A loop arginine is the most distinctive feature of this site. It is positively charged, while much of the surface around it is greasy. The target is a RelE/ParE family toxin from Rhizobium, the toxin half of a toxin-antitoxin pair, and the binder is a nanobody. Every structure and every outcome below is a computer prediction; none has been measured in the laboratory.

Target sequence: MKLRYTQRAAHELDEISLYFLDHNPRAGEDFFAALDLLFSHLKIMPALGRSTKVANVRVLVVPRYPYRIFYLAEANTISILSVFHTARDPGTAPAD
Starting nanobody sequence: EVQLVESGGGLVQPGGSLRLSCAASGRGSSPGIMGWYRQAPGKGRELVAGISPDEGLIGYADSVKGRFTISRDNAKNTLYLQMNSLRPEDTAVYYCAFLRLFLGAGHEKPWAYWGQGTLVTVSS

A model of the two together, with the target as the first chain:
Amino acid sequence: MKLRYTQRAAHELDEISLYFLDHNPRAGEDFFAALDLLFSHLKIMPALGRSTKVANVRVLVVPRYPYRIFYLAEANTISILSVFHTARDPGTAPAD
Amino acid sequence: EVQLVESGGGLVQPGGSLRLSCAASGRGSSPGIMGWYRQAPGKGRELVAGISPDEGLIGYADSVKGRFTISRDNAKNTLYLQMNSLRPEDTAVYYCAFLRLFLGAGHEKPWAYWGQGTLVTVSS
């Protein structure tokens, strides 16, 4: 199982990294460590996230942080579609 | 405050079997992913098997599929790893882990808990 990032998700993660580096670098280290472990489990359990309205698109919550991860689970590939703040409008999920 | 204690490691010949146990305490009914990781000398820690809290999803690393079986006993709050057809490359310290999934933002408790590990040596 391979894990890849869309251009949108990669940019979002870069912005999150810069935010943490500017405001709280230790929280940033914790956040990305959480992502690494979460993604390891996702690769062996692709159905771990909850279903969404969009076929094959699922959502996971990042532990301790107000972020959600939307991803597409395919036969041999997990595609991370977006990572965004849970206080934002849920309608901005990757339905577009 | 979650505590995890692994047991069941030891020395075994190639082709043999071992059953690891992980007794959990202090987690109450908190939902989370449980899993077994291993770390061979000089290598990084790798995920071997995982089990989800609510859907009964189970997953294995390709290197152990068909040989290892993860299970849990909710009444005993215990996670198991049945290891069959053991190979020398399975030699490692095995760690039990609990990852909290459903913590809201700003929670101060750790999101990941680890046991101390139990050594498995597969050798002639």

Residues are numbered sequentially along each chain, not by an antibody scheme. The arginine is target Arg64, flanked by Pro63 and Tyr65. Beside it runs a helix offering Ala34, Leu37, Leu38, Ser40, His41 and Ile44, followed by a loop with Met45, Ala47 and Leu48.

In the starting model, binder framework residues Tyr37, Leu47 and Trp114 lie against the helix, and Tyr37 also hydrogen-bonds to His41. CDR1 and CDR2 cover the stretch from His41 to Leu48, and CDR3 reaches Arg64. The starting design is the first running best, and a variant replaces it only if predicted to bind better.

### Trial 1: Gly59→Gln / Leu103→Phe

Problem: In CDR2, Gly59 lightly touches target Ile44 and Met45. In CDR3, Leu103 brushes Arg64. Classify the effect of Gly59→Gln / Leu103→Phe on binding to the target as increased, decreased or unchanged.

Solution: Decreased, by a large predicted margin, so the running best stays. The model no longer places the binder reliably, so there are no new contacts to read. Both new side chains are bulkier, and crowding is a plausible cause, though the pair can't be separated.

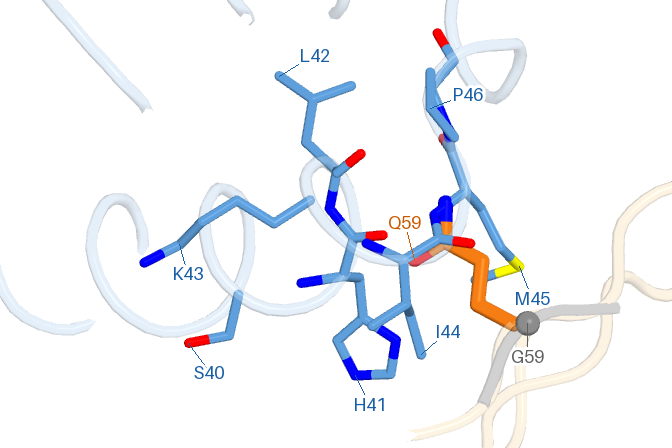
Close-up of Gly59→Gln laid onto the earlier design's pose, near target His41, Ile44 and Met45, with the old side chain gray, the new one orange and the target's residues blue. In every panel, a dashed line is a polar contact in that particular model; the text counts only contacts that most of the models share.

### Trial 2: Ile51→Val / Glu108→Asp

Problem: Ile51 in CDR2 grazes target Met45, and Glu108 in CDR3 grazes Arg64. Is the Ile51→Val / Glu108→Asp version a better binder than the running best?

Solution: No, the two are predicted to be on par, and the running best stays. Val51 still grazes Met45, while Asp108 has no lasting contact. Elsewhere, Leu99 adds Ala34 and Leu38, and Trp111 trades Ala33 and Leu37 for packing on Asp30. Both substitutions are mild, keeping greasy for greasy and acid for acid, which probably explains the small effect.

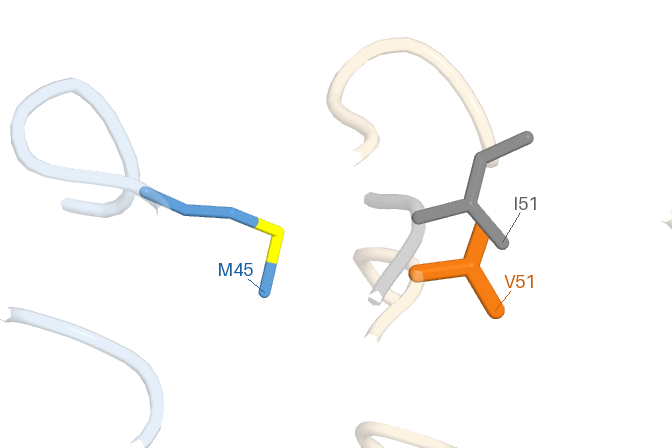
Close-up of Ile51→Val beside target Met45.

### Trial 3: Met34→Phe / Gly50→Phe / Leu103→Ile

Problem: Met34 in CDR1 lightly touches target His41. Gly50 in CDR2 sits close to His41, Ile44 and Met45, and Leu103 brushes Arg64. Does this triple substitution help or hurt?

Solution: It hurts, and the predicted loss is large. The running best is kept. The variant has no dependable placement on the target. A large aromatic ring where Gly50 had no side chain may be too much bulk, but three changes arrive together.

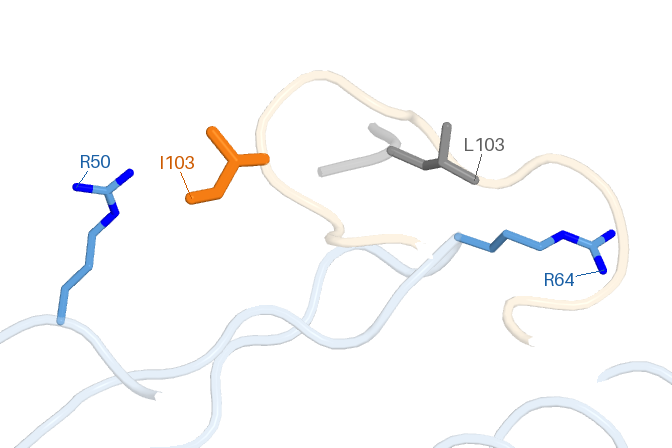
Close-up of Leu103→Ile laid onto the earlier design's pose, with target Arg50 and Arg64.

### Trial 4: Gly59→Lys / Ala105→Ile

Problem: Gly59 lightly touches target Ile44 and Met45, and Ala105 in CDR3 brushes Arg64. Evaluate how Gly59→Lys / Ala105→Ile affects this binder compared with the running best.

Solution: It probably underperforms by a wide margin, and the running best stands. The model can't settle on a binding position. Lys59 brings length and charge to a spot lined by greasy Ile44 and Met45, a likely mismatch, though Ile105 may share the blame.

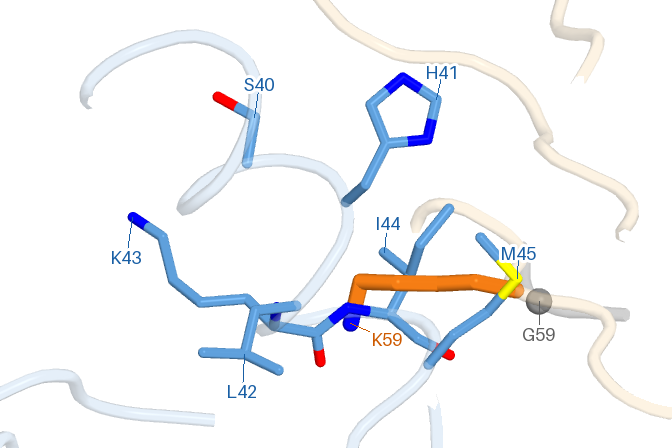
Close-up of Gly59→Lys laid onto the earlier design's pose, near target His41, Ile44 and Met45.

### Trial 5: Gly50→Asp / Glu55→Gly / Leu99→Val

Problem: Gly50 lies close to target His41, Ile44 and Met45. Glu55 in CDR2 has no lasting contact, and Leu99 in CDR3 packs against Leu37. Does this set of substitutions impair binding to the target?

Solution: Yes, binding is predicted to be strongly impaired, and the running best carries on. No trustworthy interface remains to inspect. Asp50 sets a negative charge near Ile44 and Met45, which offer it nothing polar. That may contribute, but Leu99→Val also trims a packing residue.

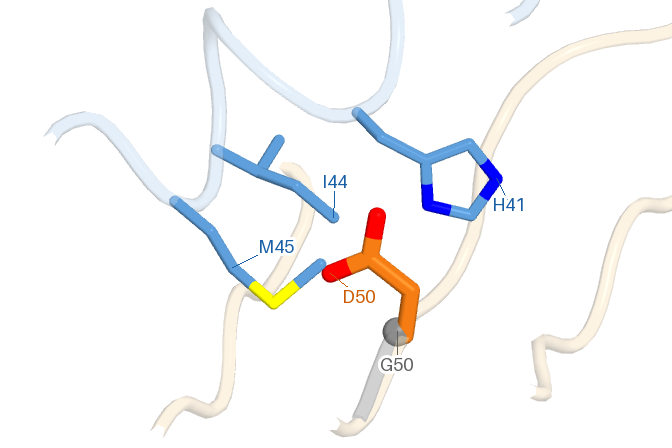
Close-up of Gly50→Asp laid onto the earlier design's pose, with target His41, Ile44 and Met45.

### Trial 6: Leu57→Ser / Gly59→Lys

Problem: Leu57 in CDR2 packs against target Met45 and Ala47, and its neighbor Gly59 lightly touches Ile44 and Met45. Classify the effect of Leu57→Ser / Gly59→Lys on binding as increased, decreased or unchanged.

Solution: Decreased, with a large predicted drop; the running best is unchanged. The variant's position on the target is too uncertain to yield contacts. Serine is small and polar, so it probably can't replace leucine's greasy packing, though Lys59 is a second suspect.

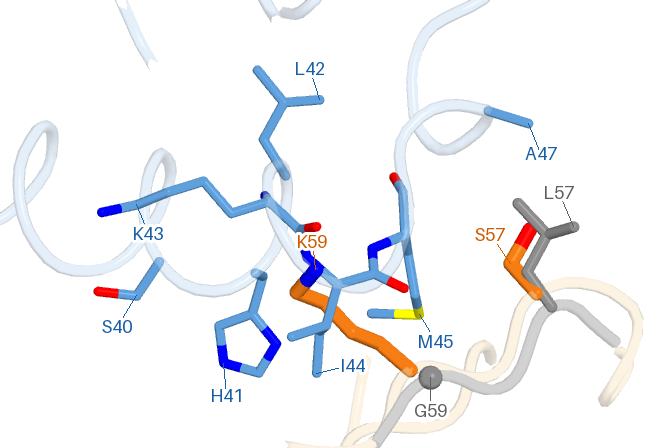
Close-up of Leu57→Ser / Gly59→Lys laid onto the earlier design's pose, near target Ile44, Met45 and Ala47.

### Trial 7: Leu57→Met / Gly59→Trp / Arg100→Ile

Problem: Leu57 packs against target Met45 and Ala47, Gly59 lightly touches Ile44 and Met45, and Arg100 in CDR3 skims Pro63. Is this triple variant a better binder than the running best?

Solution: No, it is predicted to be much the poorer binder, and the running best stays. Again the model gives no reliable placement. Methionine is still greasy and close to leucine in size, so the bulk of Trp59 is a more natural suspect, but the trial can't prove it.

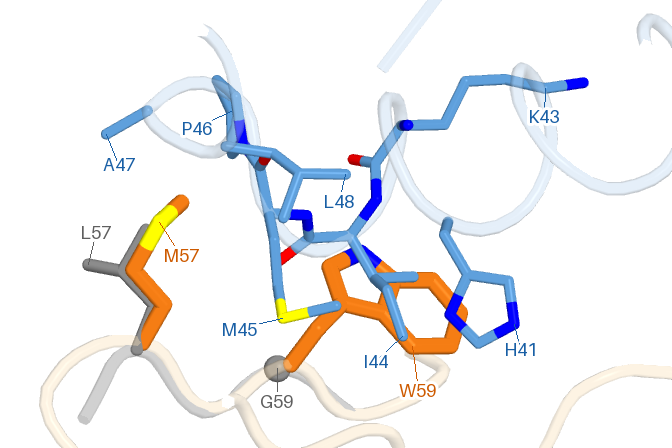
Close-up of Leu57→Met / Gly59→Trp laid onto the earlier design's pose, near target Ile44, Met45 and Ala47.

### Trial 8: Gly35→Ser / Gly50→Leu / Leu57→Ile

Problem: Gly35 in CDR1 lightly touches target His41. Gly50 lies near His41, Ile44 and Met45, and Leu57 packs against Met45 and Ala47. Do these substitutions help or hurt?

Solution: They hurt, with a large predicted loss, and the running best is retained. The binder's location becomes unclear. Two glycines gain side chains at close quarters with the target, so crowding is a reasonable guess, with no way to divide the blame.

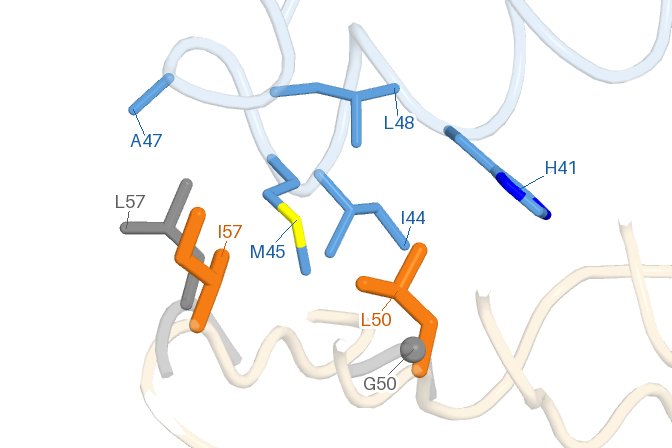
Close-up of Leu57→Ile / Gly50→Leu, with target His41, Ile44, Met45, Ala47 and Leu48.

### Trial 9: Ile51→Leu / Leu57→Phe

Problem: Ile51 grazes target Met45, while Leu57 packs against Met45 and Ala47. Evaluate how Ile51→Leu / Leu57→Phe affects this binder compared with the running best.

Solution: It probably underperforms by a wide margin, so the running best holds. The prediction offers no firm set of contacts. Both residues stay greasy, so lost greasiness isn't the issue; the larger ring of Phe57 may fit poorly, although Leu51 can't be cleared.

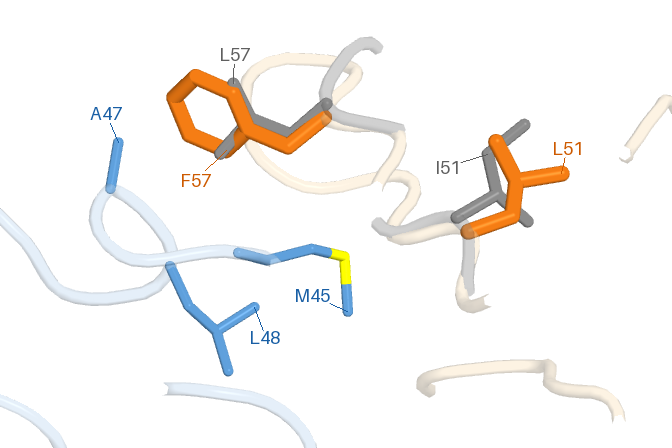
Close-up of Leu57→Phe / Ile51→Leu, with target Met45, Ala47 and Leu48.

### Trial 10: Ile33→Pro / Leu99→Val / Trp111→Phe

Problem: Ile33 in CDR1 packs against target His41 and Leu48, and Leu99 packs against Leu37. Trp111 in CDR3 hydrogen-bonds to Asp30 and covers Ala33, Ala34, Leu37 and Arg64. Does this triple substitution impair binding?

Solution: Yes, binding is predicted to be impaired, plainly but less severely than in a collapse of the whole pose. The running best stays. The binder shifts on the target: Pro33 keeps His41 but loses Leu48, Val99 only skims Ala34, Leu37 and His41, and Phe111 packs on Asp30, Phe31 and Ala34. Smaller side chains at all three positions probably cover less surface, but none can be singled out.

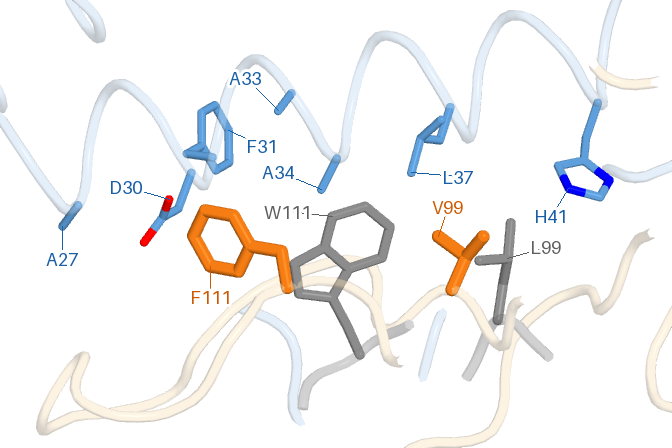
Close-up of Trp111→Phe / Leu99→Val, with target Asp30, Phe31, Ala34, Leu37 and His41.

### Trial 11: Gly35→Ala / Gly59→Thr

Problem: Gly35 lightly touches target His41, and Gly59 does the same to Ile44 and Met45. Classify the effect of Gly35→Ala / Gly59→Thr on binding as increased, decreased or unchanged.

Solution: Decreased, by a large predicted margin, and the running best remains. No contacts can be assigned with confidence. These are modest additions, so the result hints that space is tight at one or both glycines.

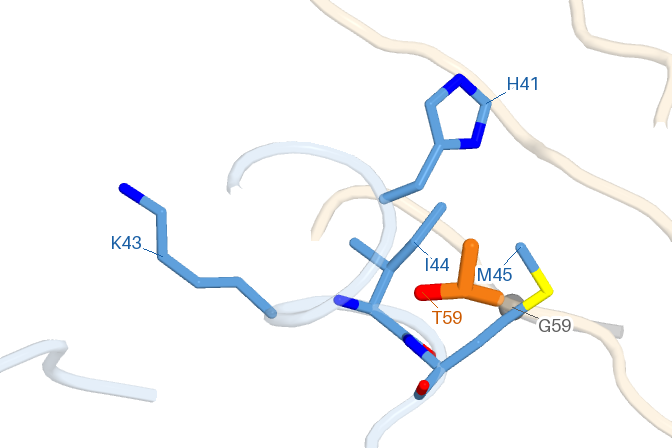
Close-up of Gly59→Thr laid onto the earlier design's pose, near target His41, Ile44 and Met45.

### Trial 12: Gly50→Asp / Leu57→Arg

Problem: Gly50 sits near target His41, Ile44 and Met45, and Leu57 packs against Met45 and Ala47. Is the Gly50→Asp / Leu57→Arg version a better binder than the running best?

Solution: No, it is predicted to be far poorer, and the running best is kept. The model loses track of how the binder sits. Two charged side chains now face a largely greasy patch, a likely mismatch that either could cause.

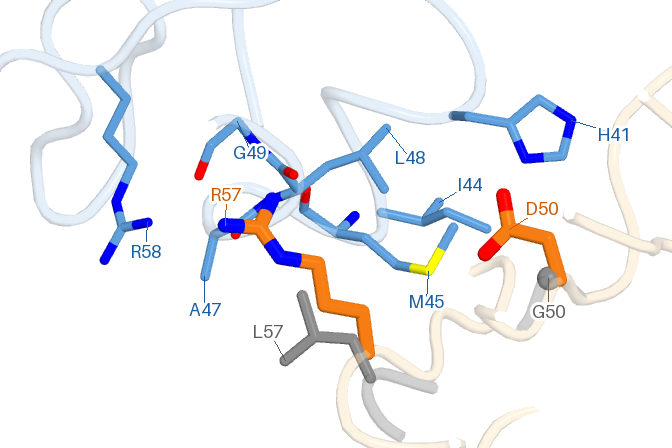
Close-up of Leu57→Arg / Gly50→Asp laid onto the earlier design's pose, near target His41, Ile44, Met45 and Ala47.

### Trial 13: Ile58→Thr / Gly104→Pro

Problem: Ile58 in CDR2 lightly touches target Ile44 and Met45, and Gly104 in CDR3 brushes Arg64. Does Ile58→Thr / Gly104→Pro help or hurt?

Solution: It helps, by a clear predicted step, and this variant becomes the running best. Thr58 and Pro104 keep the same light contacts as before. The new feature is next door, where Leu103 forms a backbone-to-backbone hydrogen bond with Arg64. Proline is more rigid than glycine and may steady the loop, but the share owed to Thr58 is unknown.

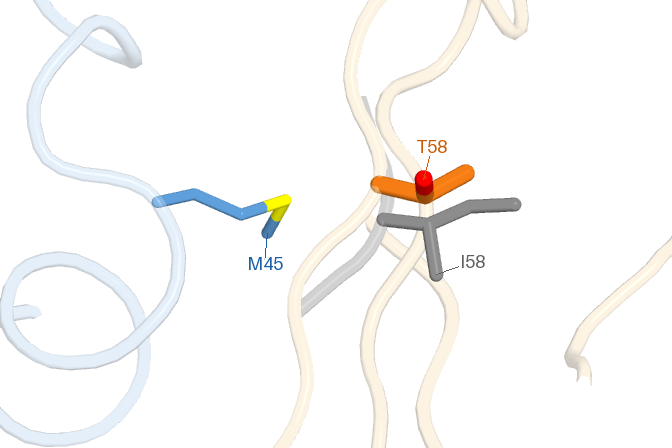
Close-up of Ile58→Thr beside target Met45.

### Trial 14: Leu101→Arg / Leu103→Ile

Problem: In the new running best, Leu101 in CDR3 skims target Leu38. Leu103 packs on Pro63 and Arg64 and shares the backbone hydrogen bond with Arg64. Evaluate how Leu101→Arg / Leu103→Ile affects this binder compared with the running best.

Solution: It probably underperforms, and by a lot, so the Thr58/Pro104 design stays in place. The variant has no dependable pose. Arg101 brings a charge close to greasy Leu38, which is a plausible fault, though Ile103 changes at the same time.

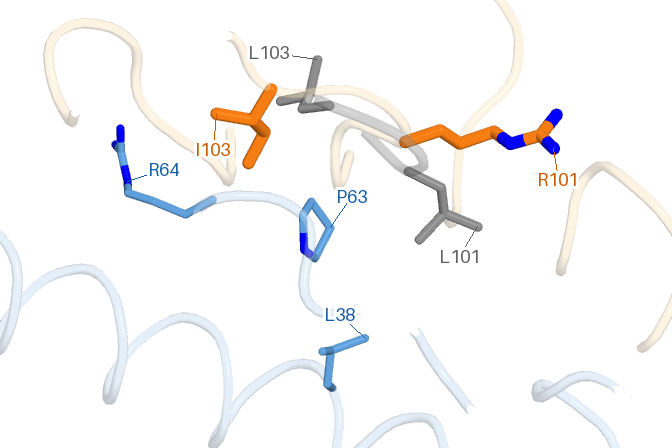
Close-up of Leu103→Ile / Leu101→Arg, with target Leu38, Pro63 and Arg64.

### Trial 15: Gly50→Tyr / Arg100→Asn / Phe102→Tyr

Problem: Gly50 lies near target His41, Ile44 and Met45. Arg100 skims Pro63, and Phe102 in CDR3 has no lasting contact. Does this triple substitution impair binding to the target?

Solution: Yes, the predicted impairment is large, and the running best is unchanged. Nothing can be read from so uncertain a placement. Tyr50 is a large side chain where there was none, so crowding is again a fair inference, not an isolated cause.

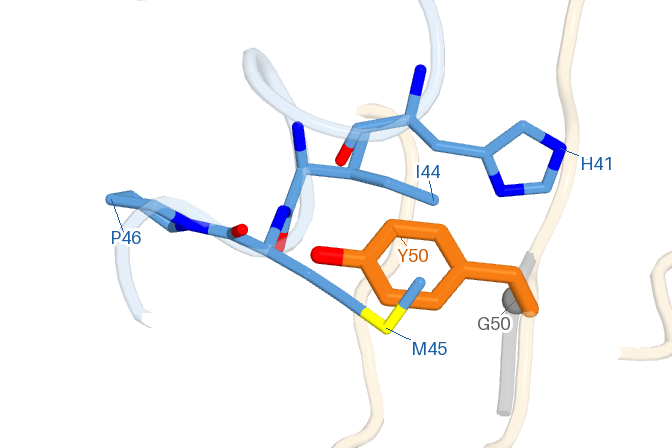
Close-up of Gly50→Tyr laid onto the earlier design's pose, with target His41, Ile44, Met45 and Pro46.

### Trial 16: Ile51→Tyr / Ala112→Gly

Problem: Ile51 grazes target Met45, and Ala112 in CDR3 grazes Leu37. Classify the effect of Ile51→Tyr / Ala112→Gly on binding as increased, decreased or unchanged.

Solution: Unchanged, according to the prediction, so the running best stays. Tyr51 still only grazes Met45, and Gly112 has no steady contact. His107 loses its backbone hydrogen bond to Arg64, and Trp111 loses both its hydrogen bond to Asp30 and its packing on Ala33. The contacts don't explain why these losses carry no visible cost.

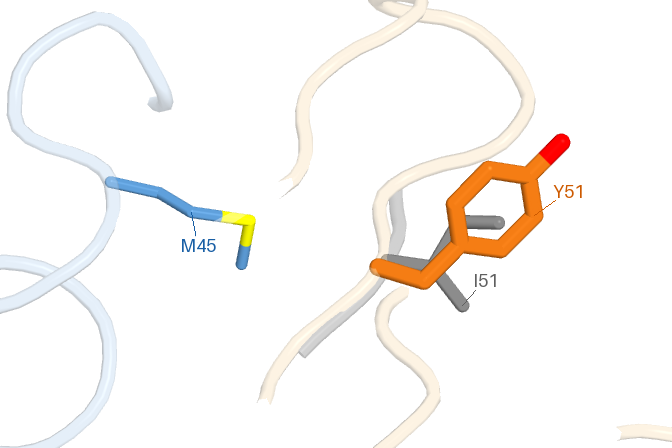
Close-up of Ile51→Tyr beside target Met45.

### Trial 17: Leu103→Val / Lys109→Gln / Trp111→Phe

Problem: Leu103 packs on target Pro63 and Arg64 and shares a backbone hydrogen bond with Arg64, which Lys109 in CDR3 also brushes. Trp111 hydrogen-bonds to Asp30 and covers Ala33, Ala34, Leu37 and Arg64. Is this triple variant a better binder than the running best?

Solution: Yes, it is predicted to be the better binder by a clear step, and it becomes the running best. Val103 packs on Arg64 alone, the backbone of Gln109 hydrogen-bonds to Arg64, and His107 loses its own such bond. Phe111 gives up Asp30 but packs on Ala34, Leu37, Leu38 and Arg64. A nonpolar aromatic ring suits that greasy helix face, a likely but unproven contribution among three.

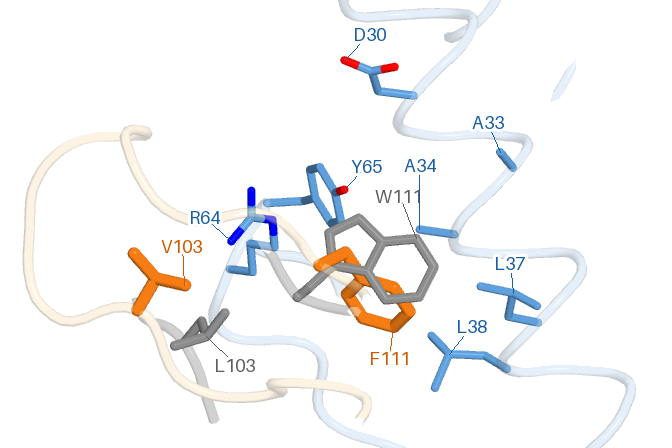
Close-up of Trp111→Phe / Leu103→Val, with target Asp30, Ala34, Leu37, Leu38 and Arg64.

### Trial 18: Ser52→Ile / Gln109→Glu

Problem: Ser52 in CDR2 lightly touches target Met45 and Leu48, and the backbone of Gln109 hydrogen-bonds to Arg64. Does Ser52→Ile / Gln109→Glu help or hurt?

Solution: It hurts, by a plain predicted margin, and the running best stays. Yet Ile52 now packs on Leu48, Glu109 keeps the backbone bond, and Val103 gains a backbone-to-backbone bond with Arg64. The contacts look no poorer, so they don't explain the decline.

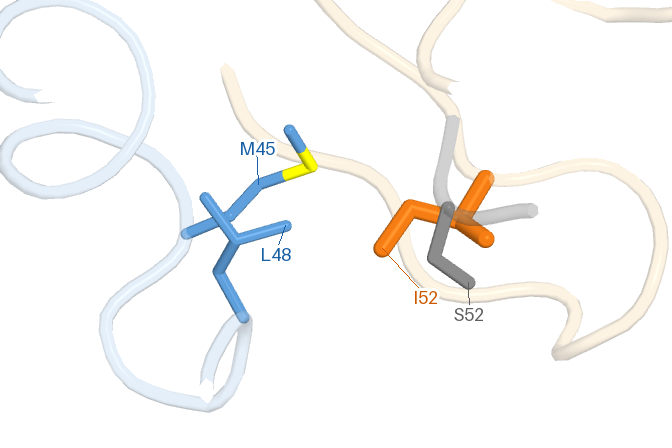
Close-up of Ser52→Ile, with target Met45 and Leu48.

### Trial 19: Ile33→Thr / His107→Ser / Gln109→Glu

Problem: Ile33 packs against target His41 and Leu48. His107 brushes Arg64, and the backbone of Gln109 hydrogen-bonds to it. Evaluate how this triple substitution affects the binder compared with the running best.

Solution: It probably underperforms, plainly though not drastically, and the running best is kept. Backbone hydrogen bonds to Arg64 now come from Ser107, Glu109 and Gly106, but Thr33 only skims His41, Met45 and Leu48. Threonine is smaller and more polar than isoleucine, so weaker packing there may outweigh the added bonds.

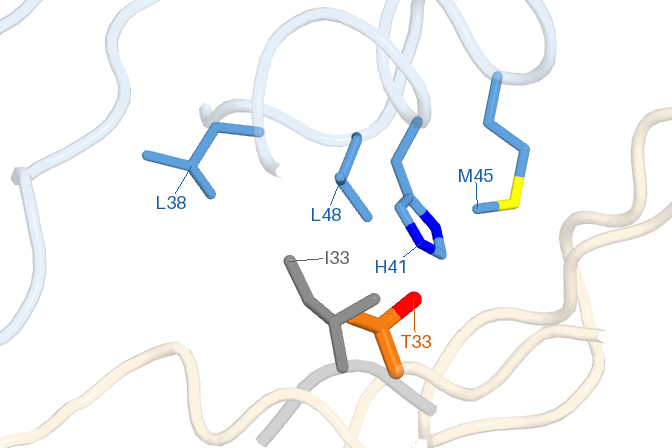
Close-up of Ile33→Thr, with target Leu38, His41, Met45 and Leu48.

### The best design and its lessons

The overall best is the variant from trial 17, which carries Thr58, Val103, Pro104, Gln109 and Phe111. It is predicted to bind far better than the starting design, and its modelled interface is held with moderate confidence.

Final nanobody sequence: EVQLVESGGGLVQPGGSLRLSCAASGRGSSPGIMGWYRQAPGKGRELVAGISPDEGLTGYADSVKGRFTISRDNAKNTLYLQMNSLRPEDTAVYYCAFLRLFVPAGHEQPFAYWGQGTLVTVSS

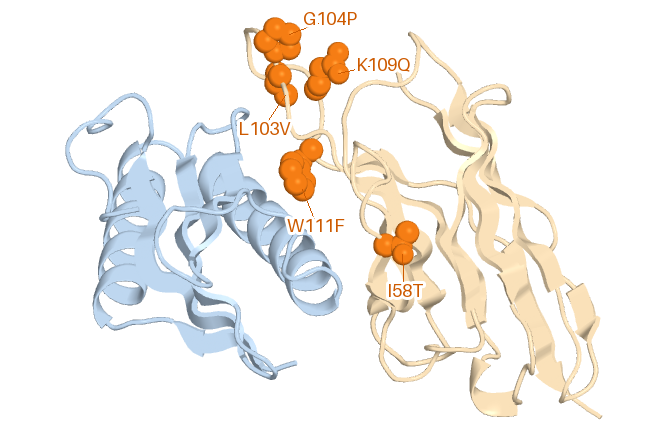
The whole final complex, target pale blue and binder pale orange, with the side chains that differ from the start shown as orange spheres.

Every trial here combines substitutions, so these lessons are what the predictions favor, not proof about single residues.

On the helix and the loop after it, the target wants greasy, well-fitted side chains. Ile33 covers His41 and Leu48, and both replacements tried there, proline and threonine, come with a poorer prediction. Leu57 packs by Ala47, and serine, methionine, isoleucine, phenylalanine and arginine all appear in variants that fare far worse. Leu99 is best left alone, since valine appears only in losing combinations. Framework Tyr37, Leu47 and Trp114 support the same helix and are never varied.

Gly35, Gly50 and Gly59 seem to need to stay glycine. Every variant that adds a side chain at any of them is predicted to be far worse, whether that side chain is small, large, greasy or charged. Crowding is the simplest shared explanation.

Around Arg64, the predictions favor a compact CDR3 contact from Val103, a backbone hydrogen bond from Gln109 and an aromatic, nonpolar Phe111 that also covers Ala34, Leu37 and Leu38. Phe111 also appears in a losing combination, so its benefit may depend on its neighbors. Glutamate at 109 looks tempting beside an arginine, yet both variants carrying it are predicted to be worse.

Ile51 is more forgiving: valine and tyrosine each leave the prediction level, while leucine appears only alongside Leu57→Phe in a poor variant. What to avoid, then, is bulk at the three glycines, polar or charged replacements for the greasy CDR1 and CDR2 contacts, and the assumption that more hydrogen bonds to Arg64 must mean a better binder.